The target is an ASCH domain-containing protein from Lactobacillaceae.

Its sequence is: MLALSIKNPYAMQIIYGDKKIEYRTWPPKNVKEFLLVSSSTPSNVDFGLGLPNGYALAIVEITSVSDRKNRDGNYEWHVRPKMPIKPFKVKGKLHFYDVDGQLIEPLPDLVKSMKEYIKNPESEKATPFYTEFLEPLEGIGTKQMPKKYQKILKETNDWNAVGQAWVDAAR

Our starting minibinder is: MTKAEKLIALGVSLGKKYYEKHKDLPSMSTKKKKEKQAEDFAANLVIFARLSGVDLTEKQKEELKKKIKEVFV

Co-folded model of the target and the binder:
């Protein structure tokens, strides 16, 4: 299956339904869906703070694409999550790349609650999509972040304290 | 103030600190680069809200993005 690596927080924003347009300097051509992989390489403002980096997360569909580049030189890919999957580690590549379809474990029983969670941004955290998919992903992300942030979170139980330490450390 | 309002105010305060540290660096050297940095910073704050158990409305996310852009740009 074709995969695409997207950096966090943007990869998880697609999963949450917060991000509906992916920007690329190249068109997807005939690709209608891809395996979303969170990039293992953090950005200067994306240290993987509570987010799973380097994981295949979901099948994402491309619903439409802009006919031409926008003012910033990008095509606008309209995207939405289609199918959550059991997360697995992937070493990403540039552009579309192939991932063995036998590694992909779809979670079709979560699709209805996923759509409800995305549709209602104030949805309760008791939904199957949250408890069986998002909460385990938060656990992966928390375990992956640098130990100094893990320590702050453990001592304070406060993501705002983590954010403050992140800003203080940012170069 | 609601939890969402407090989180937006904290996020703007963090944005001001972040901008002050980076305003003279290559990542902030042009308006386009500042806009990119503002977008990335606001995206992280939206995630922090979710991890804090605070679901921002679409209007609140746009307010946060606008306020961070006003700080950086």
């Amino acid at each position: 299956m074709l995969a695409l690596s997207i950096k966090n927080p943007y990869a998880m924003q697609i999963i949450y339904g917060d991000k509906k347009i992916e920007y690329r300097t190249w068109p997807p051509k005939n690709v209608k869906e891809f395996l979303l992989v969170s990039s293992s390489t953090p950005s200067n403002v994306d240290f993987g703070l509570g987010l799973p980096n380097g994981y295949a997360l979901a099948i994402v569909e491309i619903t439409s694409v802009s006919d031409r580049k926008n003012r910033d030189g990008n095509y606008e890919w309209h995207v939405r999550p289609k199918m959550p999957i059991k997360p697995f580690k992937v070493k990403g590549k540039l552009h579309f790349y192939d991932v063995d379809g036998q590694l992909i474990e779809p979670l079709p029983d979560l699709v209805k609650s996923m759509k409800e969670y995305i549709k209602n941004p104030e949805s309760e955290k008791a939904t199957p999509f949250y408890t069986e998919f998002l909460e385990p992903l938060e656990g992966i992300g928390t375990k992956q972040m640098p130990k100094k942030y893990q320590k702050i979170l453990k001592e304070t139980n406060d993501w705002n304290a983590v954010g403050q330490a992140w800003v203080d450390a940012a170069r | 103030m609601t939890k969402a309002e407090k989180l937006i105010a904290l996020g703007v305060s963090l944005g001001k600190k972040y901008y002050e540290k980076h305003k003279d660096l290559p990542s902030m050297s042009t308006k386009k680069k500042k806009e990119k940095q503002a977008e990335d910073f606001a995206a992280n704050l939206v995630i922090f809200a979710r991890l804090s158990g605070v679901d921002l409305t679409e209007k609140q996310k746009e307010e946060l993005k606008k306020k961070i852009k006003e700080v950086f740009v």

Every structure and outcome here is computed, and nothing has been measured.

We begin with the starting design as our reference and put glutamate in place of Ser52, on the binder's second helix. In the modelled complex, this mutant binds less favorably than the reference. The serine only grazes the target's Trp159 and Asn160. Glutamate lies against both and hydrogen bonds to the Trp159 backbone, but it also brings a negative charge close to the target's Asp158. That repulsion probably outweighs the added contact, and we keep serine.

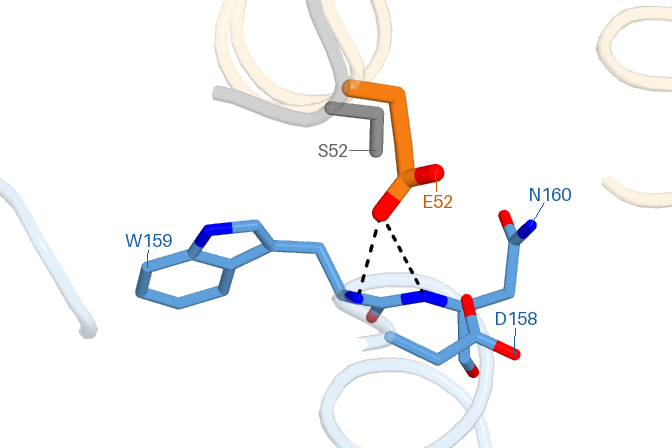
Glutamate in place of Ser52, with the old side chain gray, the new one orange, and the target's Asp158, Trp159 and Asn160 blue. In every panel, a dashed line is a polar contact in that particular model; a bond that most other predictions lack is treated as absent in the text.

With methionine in place of Asp40, on the same helix, the predicted association deteriorates. Aspartate rests against the target's Tyr10 and Val45 and hydrogen bonds to the tyrosine. Methionine touches the target's Tyr10 and Phe47 but gives up that bond, a plausible reason for the decline. Nearby, the binder's Ala43 loses its contact with the target's Tyr10 and its backbone hydrogen bond to Gln13.

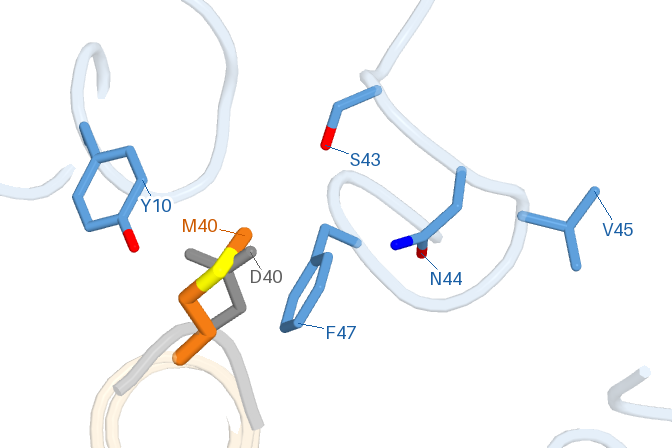
Methionine in place of Asp40, beside the target's Tyr10, Val45 and Phe47.

The thing to know about threonine in place of Asp40 is that it leaves the predicted interaction about where it was. Threonine sits against the target's Pro9, Tyr10 and Val45, and it preserves the hydrogen bond to Tyr10. The binder's Ala43 contacts disappear here too, so their loss alone is unlikely to explain the methionine result. The comparison points instead to the value of a small hydrogen-bonding side chain. With no gain, aspartate stays.

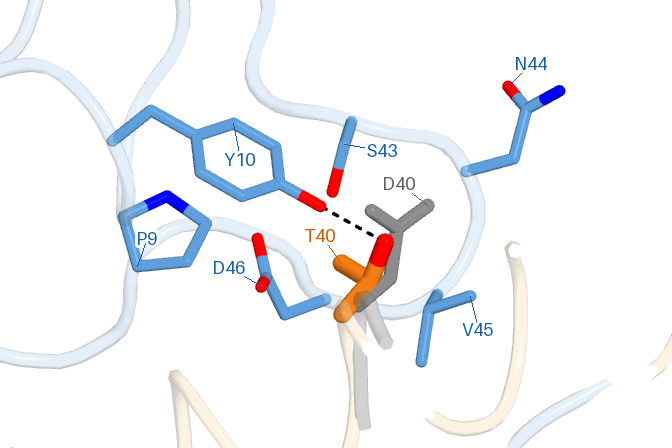
Threonine in place of Asp40, beside the target's Pro9, Tyr10 and Val45.

For tyrosine in place of Arg50, also on the second helix, the affinity prediction is a decline from the reference. Either side chain lies against the target's Tyr16 and hydrogen bonds to its Tyr117, but neutral tyrosine cannot reproduce arginine's salt bridge with the target's Asp18. That lost charge pair is the likely cost, although packing also shifts around the binder's Asp40 and Asn44.

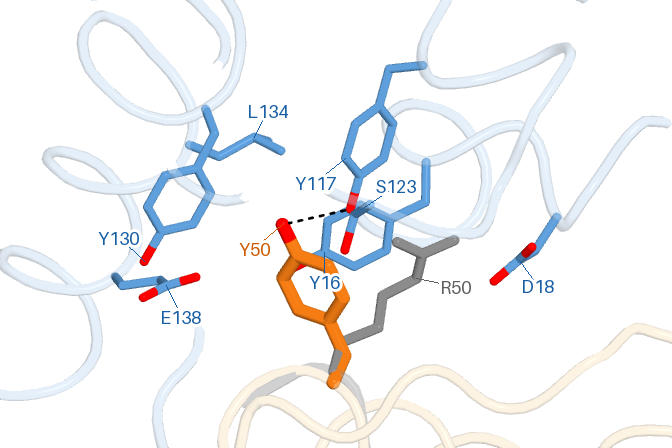
Tyrosine in place of Arg50, near the target's Tyr16, Asp18 and Tyr117.

The short version for phenylalanine in place of Gln37 is that we expect worse binding. This second-helix glutamine only brushes the target's Asn44 and Val45, whereas the ring settles against the target's Asn44 and Phe47. The binder's Asp55 also picks up the target's Glu122. These added contacts don't explain the decline.

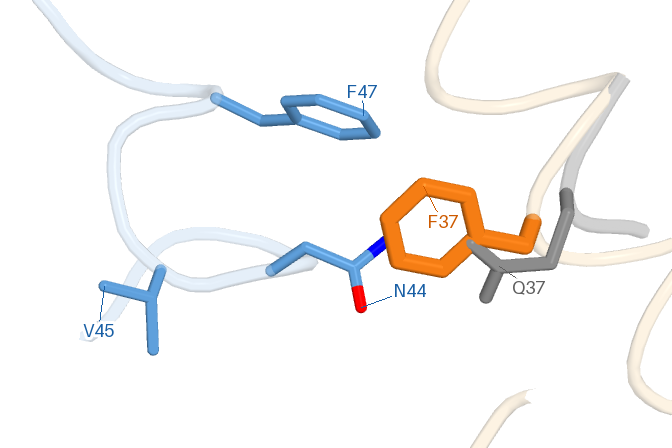
Phenylalanine in place of Gln37, near the target's Asn44, Val45 and Phe47.

Now we move to the first helix, with methionine in place of Tyr18. In the calculations, this mutant binds far less favorably than the reference. The tyrosine spans the target's Val45 and Ala170, which lie far apart in sequence. The mutant cannot be placed reliably on the target, so we have no new contacts to interpret. Perhaps a flexible chain cannot brace those surfaces as a broad, rigid ring does.

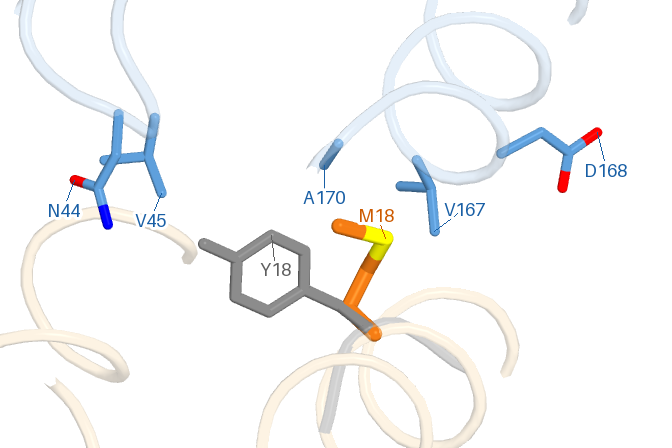
Methionine in place of Tyr18, overlaid on the earlier design's pose, near the target's Val45, Val167 and Ala170.

With leucine in place of Phe48, back on the second helix, the predicted association improves greatly. Phenylalanine meets the target's Trp159 and Gly163, while leucine nestles against its Leu49, Trp159 and Asn160. Look also along the helix: the binder's Phe41 gains the target's Val45, the binder's Leu45 reaches the target's Phe47, and the binder's Asn44 hydrogen bonds to the backbone of that same Phe47. The smaller hydrophobic side chain seems to let the whole helix seat better. This mutant becomes the reference.

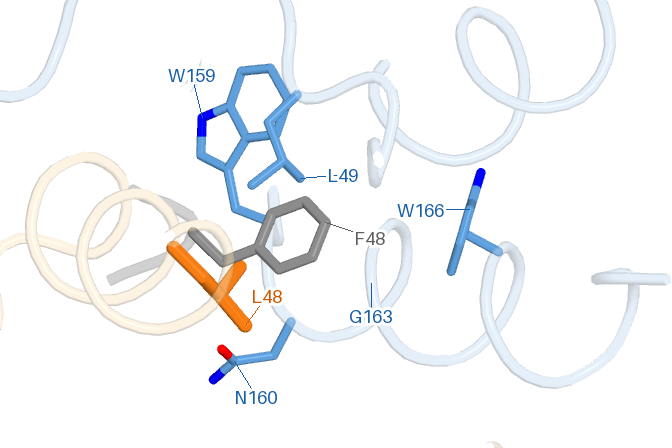
Leucine in place of Phe48, among the target's Leu49, Trp159, Asn160 and Gly163.

What matters about lysine in place of Arg50 is that it weakens the modelled interaction. In our new reference, arginine lies along the target's Tyr16, Tyr117 and Pro121, hydrogen bonds to the Tyr16 backbone and pairs with Asp18. Lysine retains only the salt bridge and the Tyr16 packing, and the binder's Ile47 loses the target's Met12. So charge alone appears insufficient, and arginine's reach and flat, hydrogen-bonding tip probably count as well.

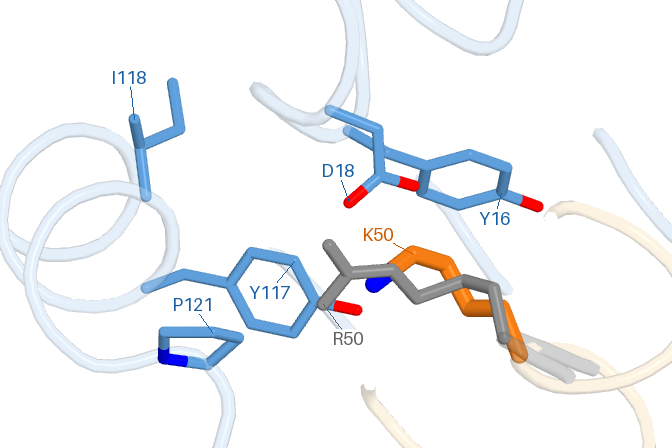
Lysine in place of Arg50, near the target's Tyr16, Asp18, Tyr117 and Pro121.

For histidine in place of Lys17, on the first helix, computed affinity falls below the reference. Both residues touch the target's Val167, but lysine's salt bridge with the target's Asp168 becomes a hydrogen bond. Histidine is shorter and mostly uncharged at neutral pH, which likely makes it a poorer partner for that carboxylate.

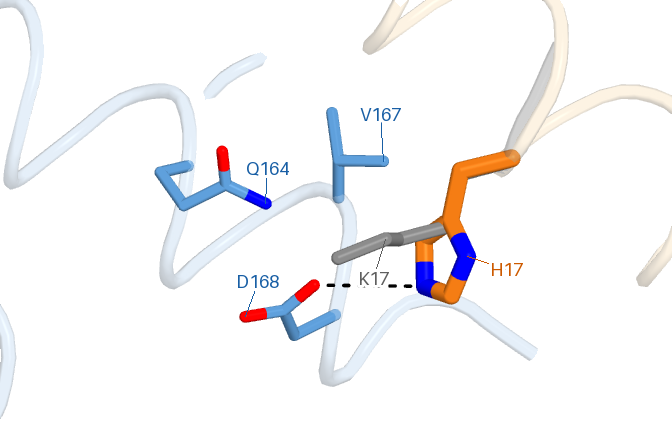
Histidine in place of Lys17, beside the target's Gln164, Val167 and Asp168.

In short, glutamine in place of Phe41 is predicted to make binding much worse. From the second helix, the ring covers a hydrophobic patch formed by the target's Val45, Phe47 and Val167. Glutamine merely skims the target's Asn44 and Phe47. The effect reaches the first helix, where the binder's Leu14 loses the target's Gln164, and the binder's Tyr18 loses the target's Trp166 and Ala170. This suggests that the ring also helps hold its neighbors in position.

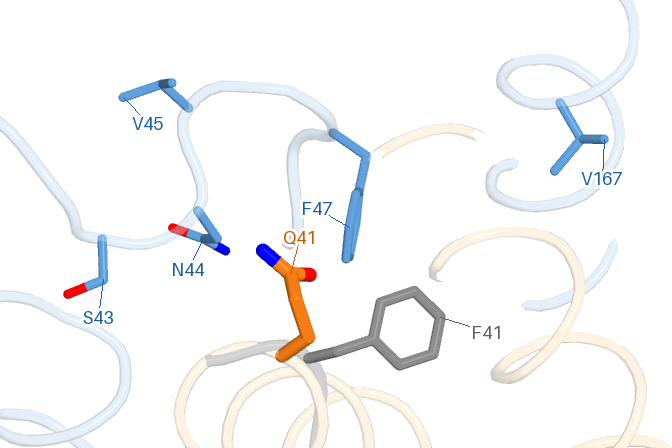
Glutamine in place of Phe41, near the target's Asn44, Val45, Phe47 and Val167.

In the modelled complex, the mutant with phenylalanine in place of His22 binds about as favorably as the reference. At this first-helix position, either ring leans on the target's Ala170 and Arg171. Histidine's hydrogen bond to the Arg171 backbone is lost, so that bond seems dispensable when a ring maintains the packing. We keep histidine.

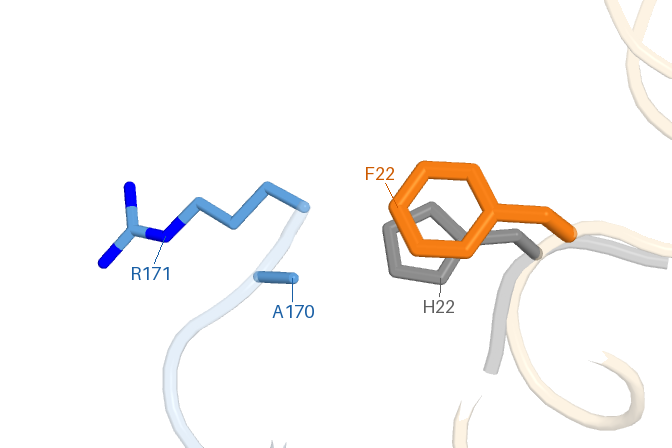
Phenylalanine in place of His22, beside the target's Ala170 and Arg171.

With leucine in place of Val46, on the second helix, the predicted association seems to hold. Valine touches the target's Asp18, while leucine makes only glancing contact with its Gln13. The binder's Ile47 gains the target's Pro9, but the binder's Asn44 loses its hydrogen bond to the target's Phe47 backbone. These changes may roughly cancel, and valine stays.

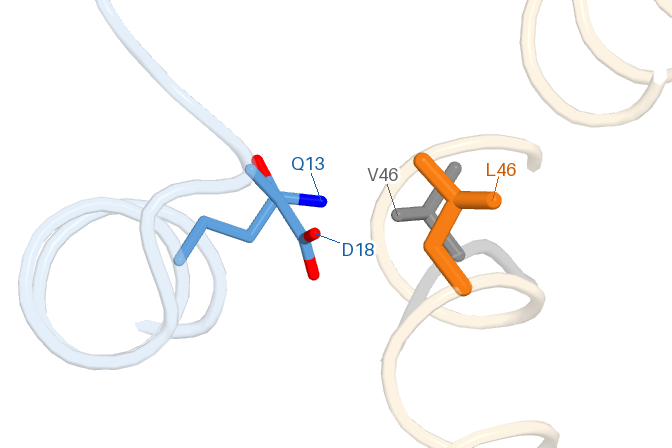
Leucine in place of Val46, near the target's Gln13 and Asp18.

The thing to know about isoleucine in place of Tyr18 is that it sharply weakens the predicted interaction. In the current reference, tyrosine reaches the target's Val45, Trp166 and Ala170. Isoleucine touches Trp166 and Val167 but no longer bridges to Val45. The binder's His22, Phe41 and Ile47 also lose the target's Ala170, Val167 and Leu49, respectively. Taken with methionine, this suggests that hydrophobicity cannot substitute for tyrosine's size and shape.

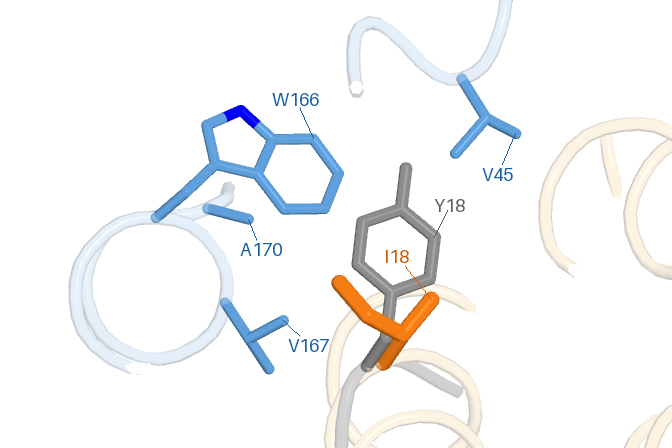
Isoleucine in place of Tyr18, among the target's Val45, Trp166, Val167 and Ala170.

For tryptophan in place of Leu48, the affinity prediction is a step down from the reference. Like leucine, tryptophan contacts the target's Leu49 and Trp159. It trades the target's Asn160 for Gly163 and Trp166 and hydrogen bonds to the Leu49 backbone, while the binder's Arg50 loses the target's Pro121. Both aromatic residues tried here fare worse than leucine, so bulk may hinder the helix's fit even as it adds local contacts.

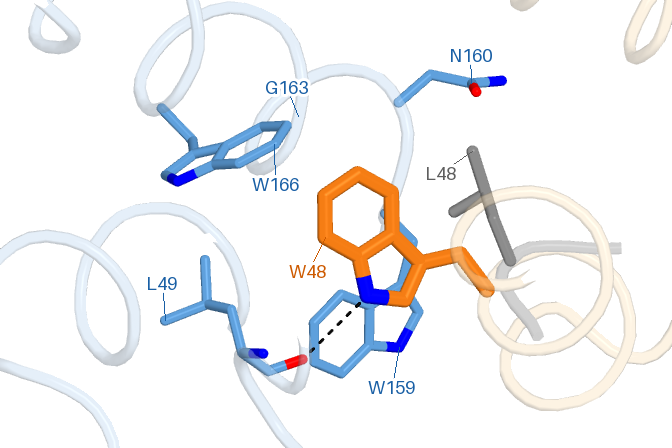
Tryptophan in place of Leu48, among the target's Leu49, Trp159, Gly163 and Trp166.

The short version for asparagine in place of Leu10 is that we expect little change in binding. This first-helix leucine rests on the target's Asn160, which the new side chain scarcely reaches, and the binder's Leu48 also slips away from the target's Leu49. The packing from Leu10 apparently contributes little, but with nothing gained, the reference stands.

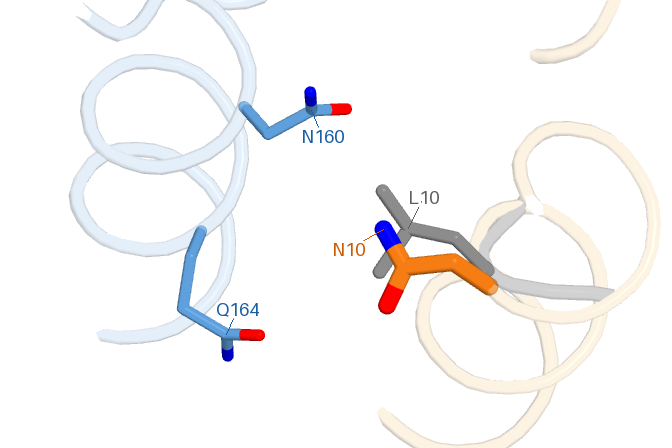
Asparagine in place of Leu10, near the target's Asn160 and Gln164.

In the calculations, the mutant with methionine in place of the binder's Leu51 binds about as well as the reference. This second-helix position stays against the target's Trp159 and exchanges the target's Leu49 for Glu138, while the binder's Arg50 loses the target's Pro121. A similarly sized hydrophobic side chain seems enough to cover the tryptophan. We carry on with leucine.

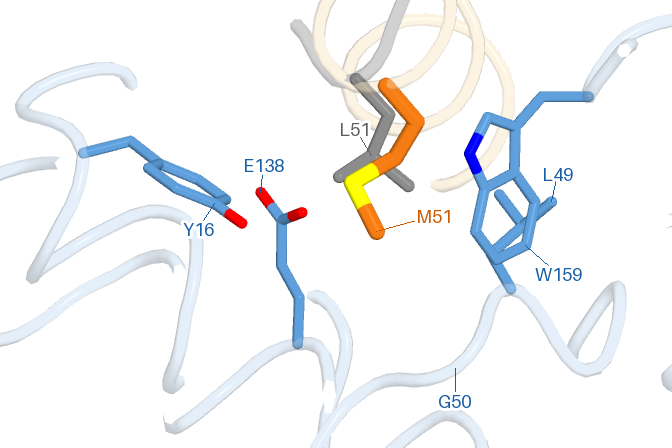
Methionine in place of the binder's Leu51, near the target's Leu49, Glu138 and Trp159.

With glutamine in place of Leu7, on the first helix, the predicted association improves. Leucine hardly meets the target's Asn160, whereas glutamine hydrogen bonds to it. Pairing one amide with another plausibly accounts for the gain, even though the binder's Arg50 no longer lies against the target's Tyr117. This mutant, which also carries Leu48, becomes the reference.

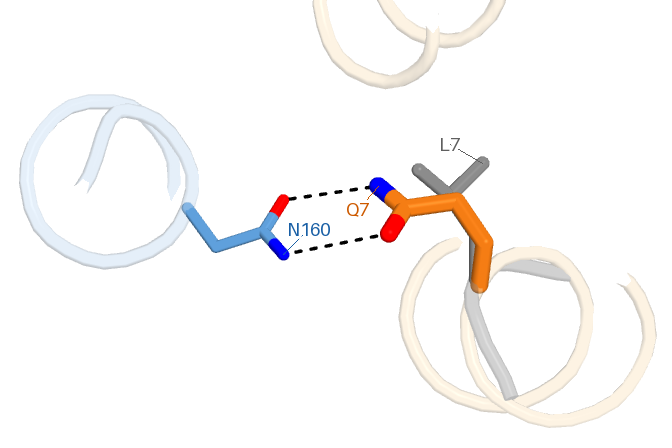
Glutamine in place of Leu7, beside the target's Asn160.

The point about arginine in place of Lys34 is that it leaves the modelled interaction essentially alone. Neither residue makes lasting contact with the target from this spot on the second helix, and the positive charge is preserved, so there is little reason for a difference. Lysine stays.

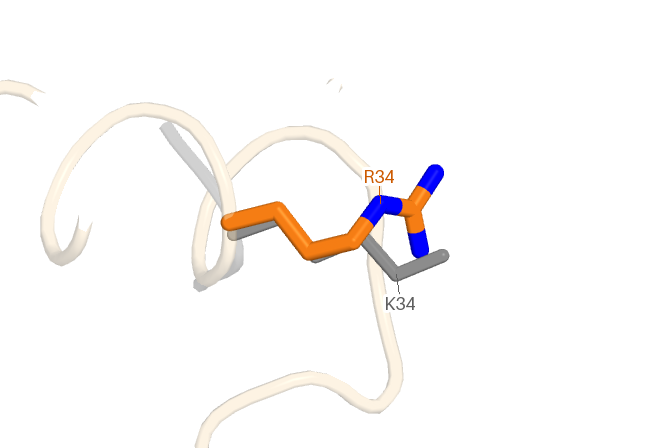
Arginine in place of Lys34, with no target residue close enough to be drawn.

That makes our best design the one with leucine in place of Phe48 and glutamine in place of Leu7. It is predicted to bind far better than the start, and its interface is modelled with confidence.

Its sequence is: MTKAEKQIALGVSLGKKYYEKHKDLPSMSTKKKKEKQAEDFAANLVILARLSGVDLTEKQKEELKKKIKEVFV

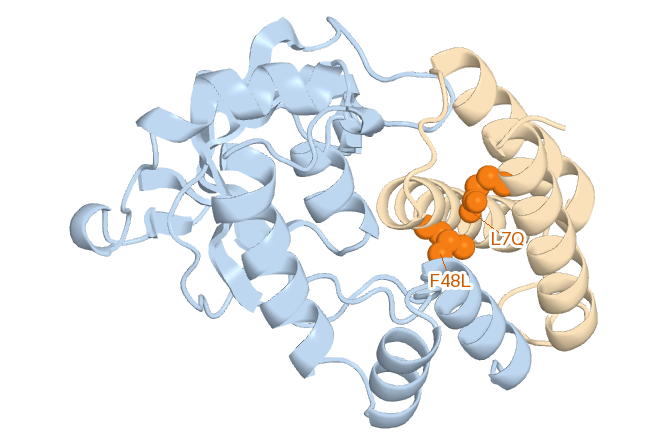
The whole final complex, with the target pale blue, the binder pale orange, and the binder's changed side chains, Gln7 and Leu48, as orange spheres.

So what does this target want from a binder? The predictions favor aromatic rings at binder positions 18 and 41, tyrosine and phenylalanine respectively, spanning the target's Val45 loop and the surface around its Trp166 and Val167. Beside the target's Trp159, they favor moderate hydrophobic size: leucine at binder position 48, and leucine or methionine at 51.

Around that core, they favor matched polar partners. The binder's Arg50 and Lys17 pair with the target's Asp18 and Asp168, respectively. Aspartate or threonine at binder position 40 hydrogen bonds to the target's Tyr10, and glutamine at position 7 does the same with the target's Asn160. Binder positions 10, 22, 34 and 46 each tolerate the one replacement tried.

On the binder, the predictions argue against removing the rings at 18 and 41, placing bulky aromatics at 48 or phenylalanine at 37, giving up the hydrogen bond at 40, replacing the basic residues at 17 and 50, and putting a negative charge at 52, next to the target's Asp158. Several of those mutants add contacts and still fare worse, so judge a side chain by its charge, its fit and what happens to its neighbors.